# Tuning a nanobody against a DUF3830 family protein

The starting design was a nanobody that lay against a DUF3830 family protein from the Bacteroidota/Chlorobiota group, touching it with all three CDR loops and part of its framework. The structures and binding effects described here may be plausible, but all were computed and none measured.

Target sequence: MTGFKIITEDKQEIRFNFYVDTAPTTSKAFIEILPFTRMFYHARVSGQEIWIDDVPPLDIIQENASVFTEPGEVVFGPMKPIRSKTSNCFGIYYGNGKGLDACNIFAKVFDADKQKLIDLGNNIWKNGSQELTITFLDS

Starting nanobody: QVQLQESGGGLVQAGGSLRLSCAASGNLFSIILIGWYRQAPGKEREFVAGIVRGRLAYADSVKGRFTISRDNAKNTVYLQMNSLKPEDTAVYYCAALDEDTFTMYWGQGTQVTVSS

Computed backbone of the complex, before any changes:
Amino acid sequence: MTGFKIITEDKQEIRFNFYVDTAPTTSKAFIEILPFTRMFYHARVSGQEIWIDDVPPLDIIQENASVFTEPGEVVFGPMKPIRSKTSNCFGIYYGNGKGLDACNIFAKVFDADKQKLIDLGNNIWKNGSQELTITFLDS
Amino acid sequence: QVQLQESGGGLVQAGGSLRLSCAASGNLFSIILIGWYRQAPGKEREFVAGIVRGRLAYADSVKGRFTISRDNAKNTVYLQMNSLKPEDTAVYYCAALDEDTFTMYWGQGTQVTVSS
């Protein structure tokens, strides 16, 4: 298994590859909480990001952590060291942004699914939220 | 290396039940996920149920009808499938994920056919 996928309310699938070389610990921990369903919201200050702060908890440390991301990258806020703003958060950048704290960058959208991710992010920006199911990739 | 052998597939009428078994062998120490995927004709393979480091996980389409369990002494995983529907017709694959290599191991598959 090289990643995960998102299933949107209208049943579109958006696939992500794990950064298994640079973020193996975060990738492994994320697999352990799949599948889950959550209401995602748009970030207020970090830019073109959709996110949640109620992911099933992962007790991991910083790994490949940065405030700087590329469009399509996925981040997790580690619980150690303790940071008050981003602990146990899960975010997906559909465009440009900068994190409030250094979060683990551990996955990126498949090139073929990039436009679907942009459309999802713009929908959440416009409409406030969307329920997404995060689940196992089919390979 | 991990080897997976499925058994228990067959033909059953809608509303019926089947129990699938997957015997696992080889180096299992790094396996984080062991469970079941299925592939219906003309469709993508999809996750059905798994044991993820002890936690049971199910696809929404099978919750309440399918139960996954494990016999650690036999290294065998079971999928109890109840209230079967024609849309459950598929080849069912046992799968295991190695957390150290991110390698997914697959069995050869067992056919489940649910008739009206």
């Amino acid at each position: 298994m090289t990643g995960f996928k998102i299933i949107t309310e209208d049943k579109q699938e958006i696939r992500f590859n794990f950064y298994v070389d640079t973020a193996p610990t975060t990738s492994k921990a994320f697999i352990e909480i799949l599948p889950f369903t959550r209401m995602f919201y748009h970030a207020r200050v970090s830019g073109q990001e959709i996110w949640i702060d109620d992911v099933p908890p992962l007790d991991i440390i910083q790994e490949n952590a940065s405030v700087f991301t590329e469009p399509g990258e996925v981040v997790f806020g580690p619980m150690k060291p303790i940071r008050s703003k981003t602990s146990n958060c899960f975010g997906i950048y559909y465009g440009n942004g900068k994190g409030l704290d250094a979060c683990n960058i551990f996955a990126k959208v498949f090139d073929a699914d990039k436009q679907k991710l942009i459309d999802l992010g713009n929908n959440i920006w416009k409409n406030g939220s969307q329920e997404l199911t995060i689940t196992f990739l089919d390979s | 290396q991990v080897q997976l052998q499925e058994s228990g597939g067959g033909l059953v009428q809608a509303g019926g039940s089947l129990r699938l078994s997957c015997a696992a062998s080889g180096n299992l120490f790094s396996i984080i996920l062991i469970g079941w995927y299925r592939q219906a004709p003309g469709k993508e393979r999809e996750f059905v149920a798994g044991i993820v480091r002890g936690r049971l996980a199910y696809a929404d389409s099978v919750k309440g009808r399918f139960t996954i369990s494990r016999d650690n002494a036999k290294n065998t995983v079971y999928l109890q499938m109840n209230s079967l529907k024609p849309e459950d017709t598929a080849v069912y694959y046992c799968a295991a994920l190695d957390e150290d290599t991110f390698t997914m191991y697959w069995g050869q598959g067992t056919q489940v056919t649910v008739s009206s």

Residues are numbered sequentially along each chain, without an antibody numbering scheme. The CDRs gathered around a target helix running from about Pro24 to Ile33. Nearby, the nanobody's Leu33 and Phe47 rested on target Phe136, and its Tyr37 hydrogen-bonded to the backbone of target Leu137. Each mutant was built on and compared with the baseline, meaning the best design up to that point.

## The contacts at target Phe136 and along the helix

Leu33Trp enlarged the CDR1 leucine that sat on target Phe136. It was predicted to diminish binding sharply and was dropped. No reliable bound pose emerged, so the reason can only be inferred: an indole may be too large for the space beside that phenyl ring.

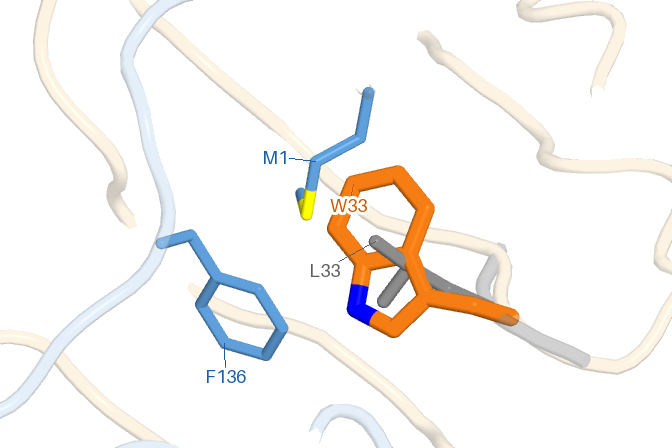
Leu33Trp laid onto the baseline pose near target Met1 and Phe136, with the old side chain gray, the new one orange and target residues blue. Each close-up shows one of several predicted models, with close polar atoms joined by dashes; the discussion ignores those that don't recur across predictions.

Phe102Glu put an acid in place of the CDR3 ring that lay across target Val20, Pro24, Ser27, Lys28 and Ile31. Predicted binding fell steeply, and the baseline stood. The mutant could not be placed with confidence. Despite the nearby lysine, this patch is largely nonpolar, and a carboxylate would probably shed water there with little in return.

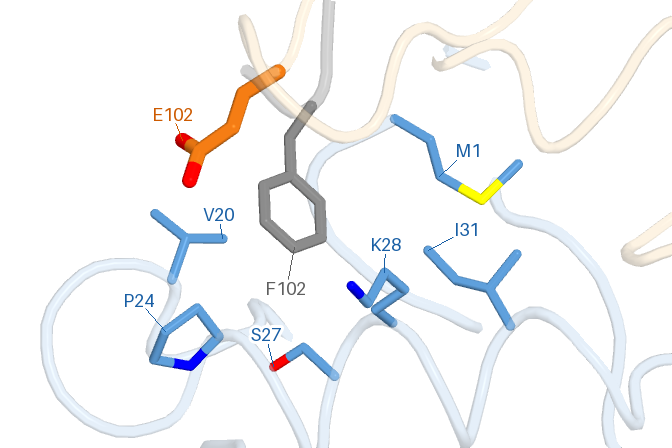
Phe102Glu overlaid on the baseline pose among target Val20, Pro24, Ser27, Lys28 and Ile31.

In CDR2, Val52Arg replaced a small side chain touching target Glu32. The mutation was predicted to diminish binding greatly and was not kept. Arginine beside glutamate sounds attractive, but no convincing complex formed. A salt bridge needs room and the right geometry, and this position may be too close to the helix for a large residue.

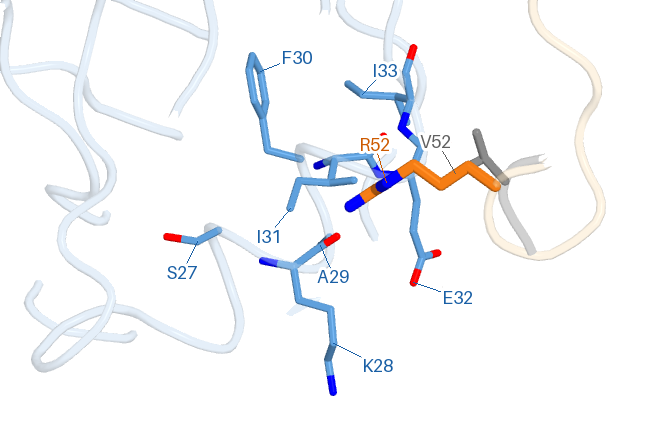
Val52Arg superimposed on the baseline pose beside target residues Ser27 through Ile33.

Phe102Thr exchanged the ring lying between target Val20 and Ile31 for a small, neutral side chain. Again the predicted loss was large, and the phenylalanine stayed. The pose was uncertain, but since threonine adds no charge, lost nonpolar surface is a plausible cause shared with the glutamate mutant.

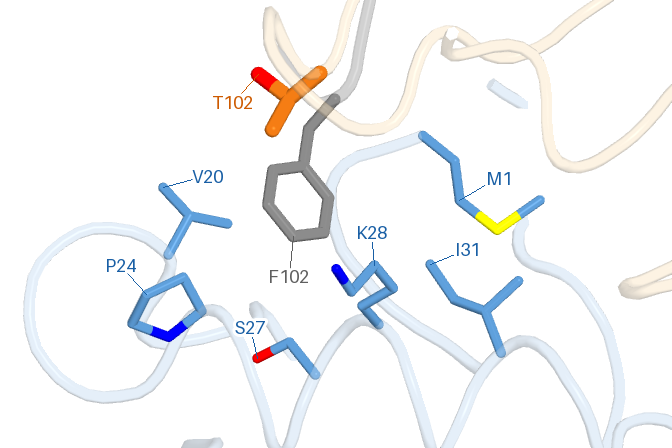
Phe102Thr laid onto the baseline pose, with target Val20, Pro24, Lys28 and Ile31.

## The CDR2 arginines and CDR3

Arg55Tyr/Phe102Leu changed that same ring together with a CDR2 arginine that hydrogen-bonded to the backbone of target Glu32 and Leu34. The pair was predicted to diminish binding heavily and was discarded. No dependable pose was found. Leucine covers less surface than phenylalanine, and tyrosine cannot reproduce arginine's array of hydrogen-bond donors, so either mutation could have been responsible.

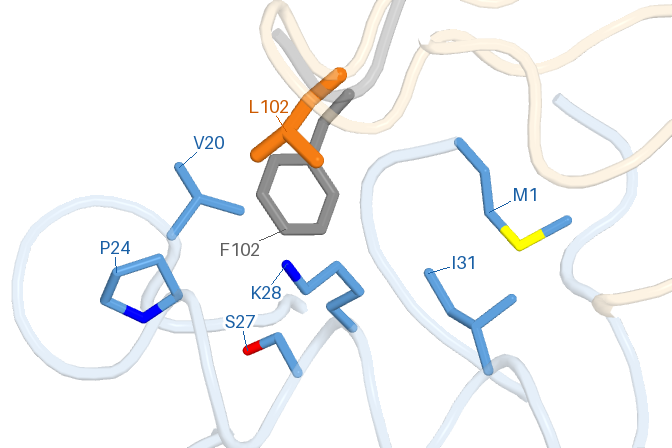
Phe102Leu on the baseline pose, near target Val20, Pro24, Ser27 and Ile31.

Arg53Ser/Arg55Tyr replaced both CDR2 arginines: Arg53, which lay against target Glu32 in a salt bridge, and Arg55, which held the adjacent target backbone. Computed binding dropped far below the baseline, so both arginines were retained. The mutant had no well-defined placement, perhaps because it had lost its polar hold on the end of the helix.

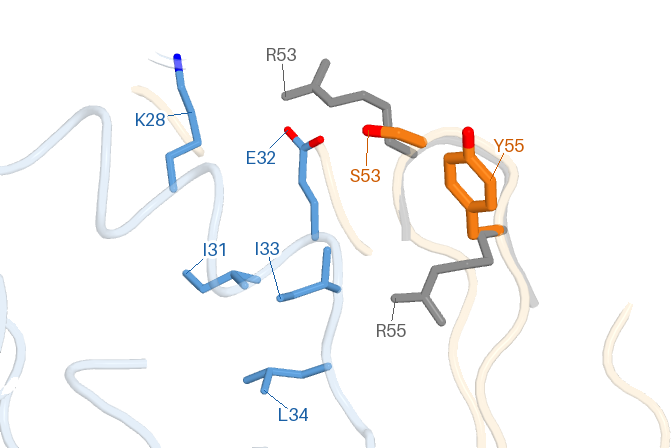
Arg53Ser/Arg55Tyr overlaid on the baseline pose by target Ile31, Glu32, Ile33 and Leu34.

Arg55Met/Glu99Trp altered the backbone-binding arginine and a CDR3 glutamate that sat near the like-charged target Glu32. It was predicted to diminish binding severely and was set aside. No trustworthy complex resulted. Any relief from charge repulsion may have been outweighed by lost hydrogen bonds or added bulk.

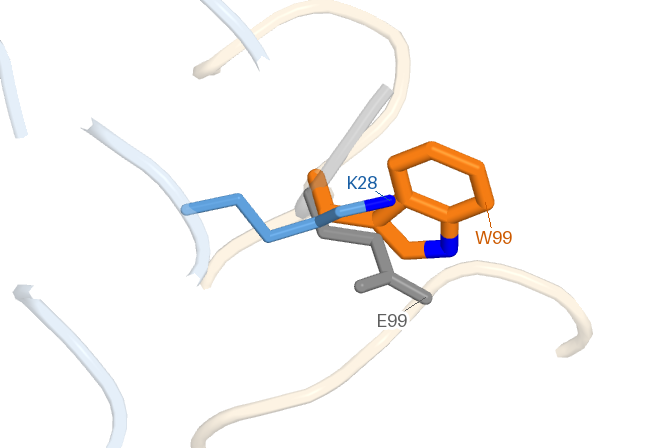
Glu99Trp superimposed on the baseline pose next to target Lys28.

Glu99Arg/Met104Gln reversed the charge near target Glu32 and changed a CDR3 methionine that had no consistent target contact. A large predicted loss left the starting design as the baseline. The binding mode was unresolved, and the original contacts do not explain the result, since charge alone would have argued for the arginine.

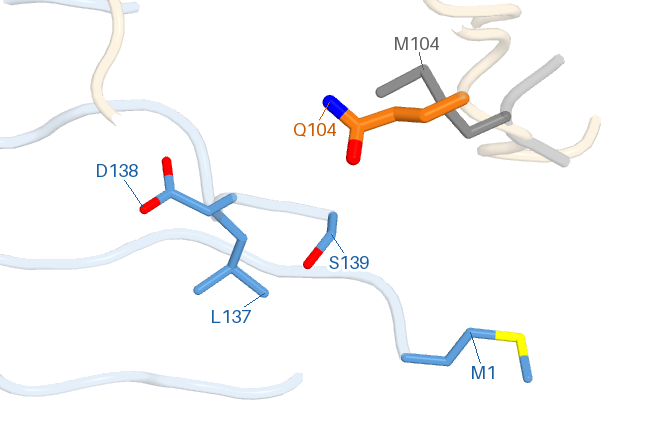
Met104Gln with target Met1, Leu137, Asp138 and Ser139.

Tyr58Leu/Phe102Trp changed a CDR2 tyrosine that only grazed target Pro35, along with the CDR3 ring on target Val20 and the helix. This pair was predicted to boost binding and became the baseline. Leu58 still just brushed Pro35. Trp102 kept the ring's contacts apart from Pro24, reached target Thr2 and Phe18, and formed a backbone-to-backbone hydrogen bond with target Met1. The nanobody's Phe47 also settled against Pro35. Fuller coverage of the patch by the larger indole is a likely explanation, although this mutant alone could not separate the two mutations.

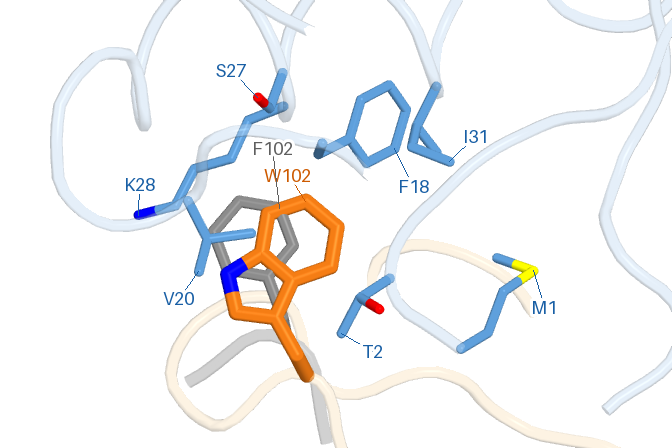
Phe102Trp among target Met1, Thr2, Phe18, Val20, Ser27, Lys28 and Ile31.

## Around target Lys28, Glu32 and Phe136

On the new baseline, Glu99Trp replaced a glutamate that made only glancing contact with target Lys28. It was predicted to diminish binding and was not carried forward. The tryptophan did pack against Lys28, but that contact may not have repaid the cost of a bulky, nonpolar group in a charged neighborhood.

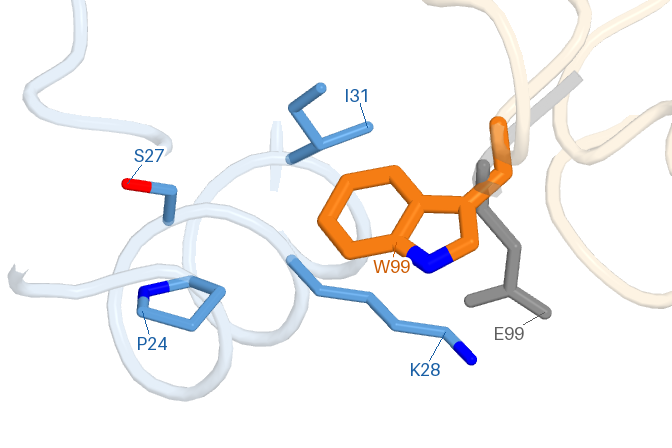
Glu99Trp beside target Pro24, Ser27, Lys28 and Ile31.

Leu33Tyr/Arg53Leu changed the leucine on target Phe136 and the arginine paired with target Glu32. Modelled binding was greatly diminished, and the baseline held. No clear pose was available to inspect. The salt bridge was necessarily gone, and tyrosine may have crowded Phe136, but the share of each is unknown.

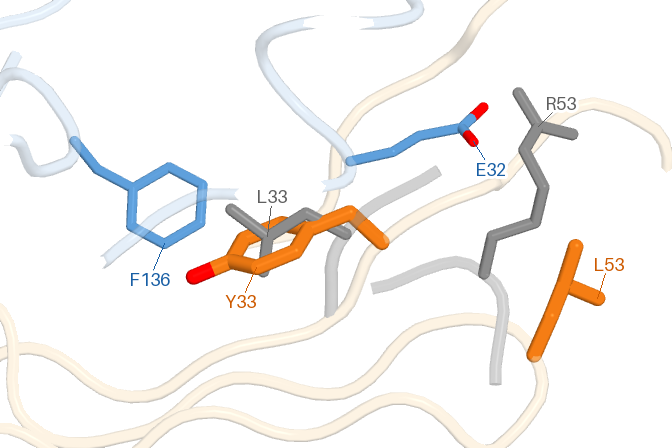
Leu33Tyr/Arg53Leu laid onto the baseline pose with target Glu32 and Phe136.

Arg55Tyr was then made alone. In this baseline the arginine leaned on target Ile33 as well as bonding to the backbone of target Glu32 and Leu34. The single mutation was predicted to diminish binding sharply and was rejected. It gave no settled complex. The end of a helix exposes carbonyl oxygens that suit a flexible, positively charged donor, which may be why every mutant lacking Arg55 had fared poorly.

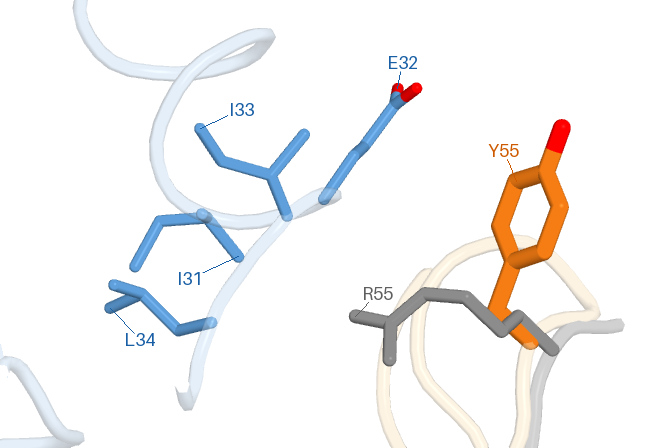
Arg55Tyr on the baseline pose alongside target Ile31, Glu32, Ile33 and Leu34.

Leu33Asp/Glu99Asp put an acid in place of the leucine on target Phe136 and shortened the glutamate that skimmed target Lys28. The prediction was for much weaker binding, so neither mutation was kept. The pose was again unreliable. A charge against a phenyl ring seems the likelier culprit, though the change at position 99 cannot be cleared.

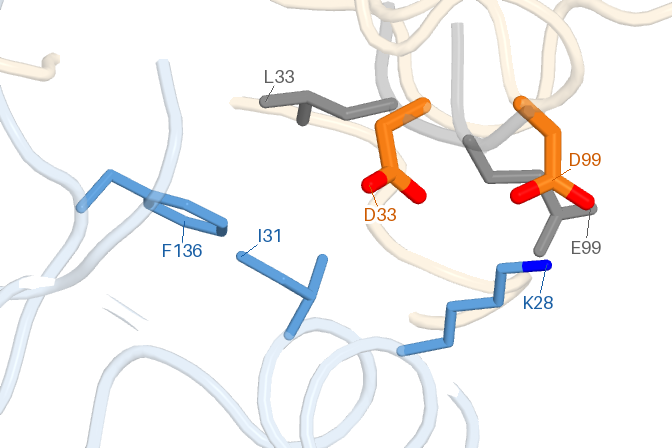
Leu33Asp/Glu99Asp overlaid on the baseline pose near target Lys28, Ile31 and Phe136.

## CDR3 and the target's N-terminus

Leu97Met swapped a branched CDR3 side chain, by now touching target Met1 and Ile31, for a longer, unbranched one. It was predicted to boost binding and joined Tyr58Leu/Phe102Trp in the baseline. Met97 stayed on Met1, but both it and the nanobody's Ile32 lost contact with Ile31, while Trp102 gained target Pro24. The contacts do not readily explain the gain, although a more flexible side chain may have let CDR3 settle more comfortably.

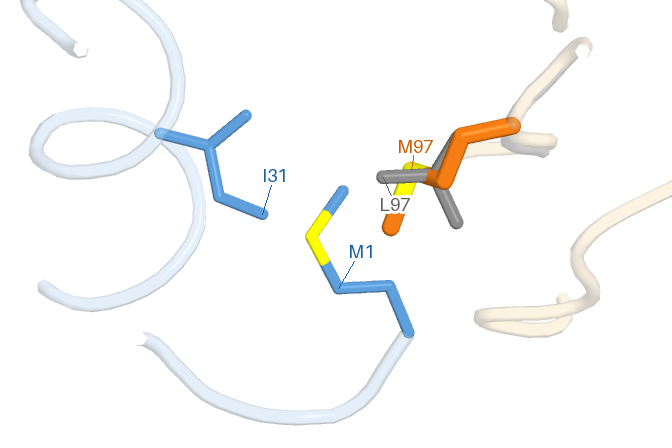
Leu97Met with target Met1 and Ile31.

Trp102Phe restored the original ring where tryptophan had bonded to target Met1 through its backbone and covered Thr2, Phe18, Val20 and the helix face. The reversal was predicted to diminish binding greatly, so tryptophan stayed. Phenylalanine retained target Thr2, Val20, Ser27 and Lys28 but lost Phe18, Pro24, Ile31 and the hydrogen bond.

The effects spread further. The nanobody's Met97 and Met104 came off target Met1, its Trp106 left target Asp138, and its Glu99 ended up near target Glu32, although its Ile32 and Met97 regained target Ile31. Because Leu58 was still present, this mutant isolated the value of the indole, which appeared to help seat the surrounding interface.

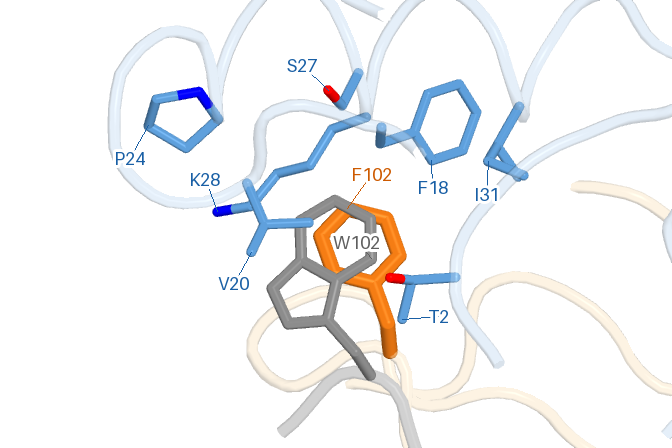
Trp102Phe among target Thr2, Phe18, Val20, Pro24, Ser27, Lys28 and Ile31.

## CDR1 and CDR2 against the helix

Ile32Trp enlarged a CDR1 residue that rested on target Glu32. Predicted binding was strongly diminished, and the baseline was unchanged. Yet Trp32 touched target Lys28, Ile31 and Glu32, while the nanobody's Val52 gained target Phe136 and its Met97 regained Ile31. Trp102, however, lost target Pro24. The rigid ring may have fitted only by straining its neighbors, a reminder that added contacts need not mean a better fit.

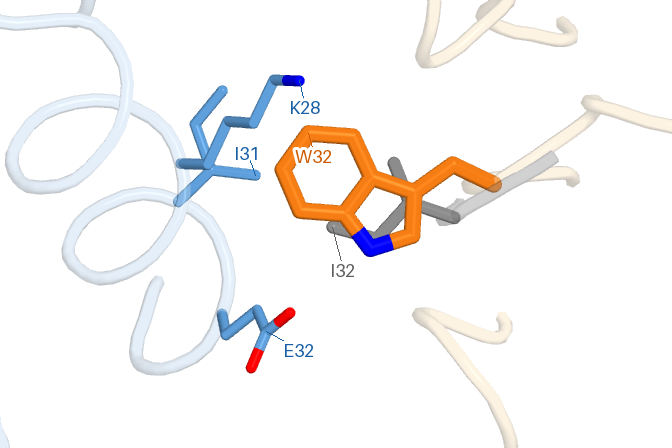
Ile32Trp beside target Lys28, Ile31 and Glu32.

Val52Phe put an aromatic ring in place of the CDR2 valine on target Glu32. It was predicted to diminish binding drastically, and valine was retained. No credible pose was obtained. With both a charged and a nonpolar large residue doing badly here, lack of space was the simplest inference.

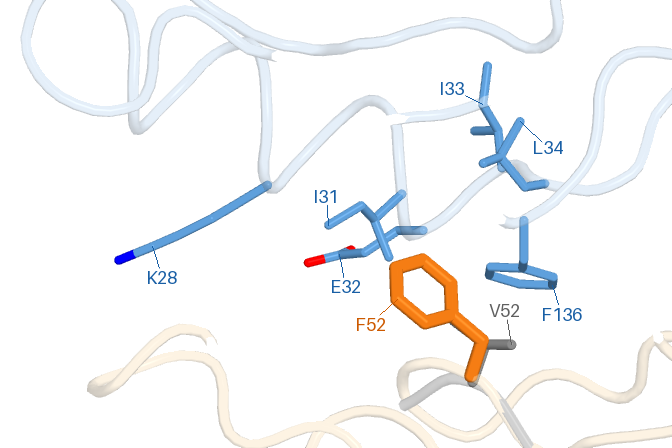
Val52Phe superimposed on the baseline pose near target Ile31, Glu32, Leu34 and Phe136.

Ile32Met gave the CDR1 position on target Glu32 an unbranched side chain. It was predicted to boost binding greatly and was adopted. Met32 lay along target Lys28, Ile31 and Glu32. The nanobody's Val52 added target Ile31 and Phe136, and its framework Arg45 came to rest on target Asp138. Methionine reached the same helix residues as tryptophan had, but Trp102 kept its hold on target Pro24. A slim, flexible chain could probably follow the helix surface without pushing CDR3 aside.

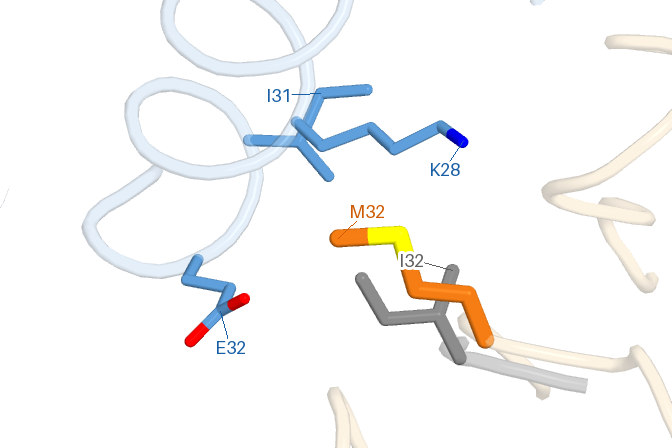
Ile32Met beside target Lys28, Ile31 and Glu32.

## The whole interface

The best design overall was Ile32Met/Tyr58Leu/Leu97Met/Phe102Trp. It was predicted to bind far better than the starting nanobody, and its interface was modelled with confidence.

Final nanobody: QVQLQESGGGLVQAGGSLRLSCAASGNLFSIMLIGWYRQAPGKEREFVAGIVRGRLALADSVKGRFTISRDNAKNTVYLQMNSLKPEDTAVYYCAAMDEDTWTMYWGQGTQVTVSS

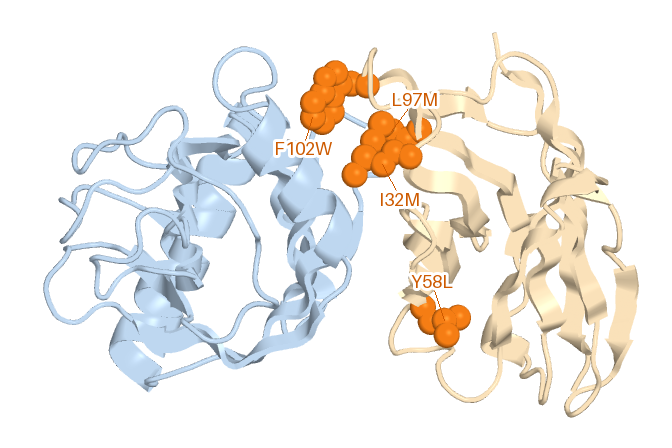
The whole final complex, with the target pale blue, the nanobody pale orange and the side chains that differ from the start as orange spheres.

For this target, the predictions favored tryptophan at nanobody position 102, spanning the patch between the target's N-terminus, Phe18, Val20 and the helix. They also favored flexible methionines at 32, along the helix, and at 97, on target Met1. Leu58 was carried along without ever being tested alone.

Elsewhere they favored keeping the nanobody's compact, nonpolar Leu33 and Val52 by target Phe136, and its Arg55 on the backbone at the end of the helix. Arg53 and its salt bridge to target Glu32 also looked worth keeping, though it was only changed in pairs. In the framework, Phe47 covered target Pro35 and Phe136, Asp60 hydrogen-bonded to target Thr37, and Tyr37, Arg45 and Trp106 held the target's C-terminal tail, but none of these was mutated.

The predictions argued against smaller or charged residues at nanobody position 102, large ones at 52, tryptophan at 32, 33 or 99, and giving up Arg55. On the whole, they favored a large ring where the target offered a broad patch, and slim or compact nonpolar side chains where the fit appeared close.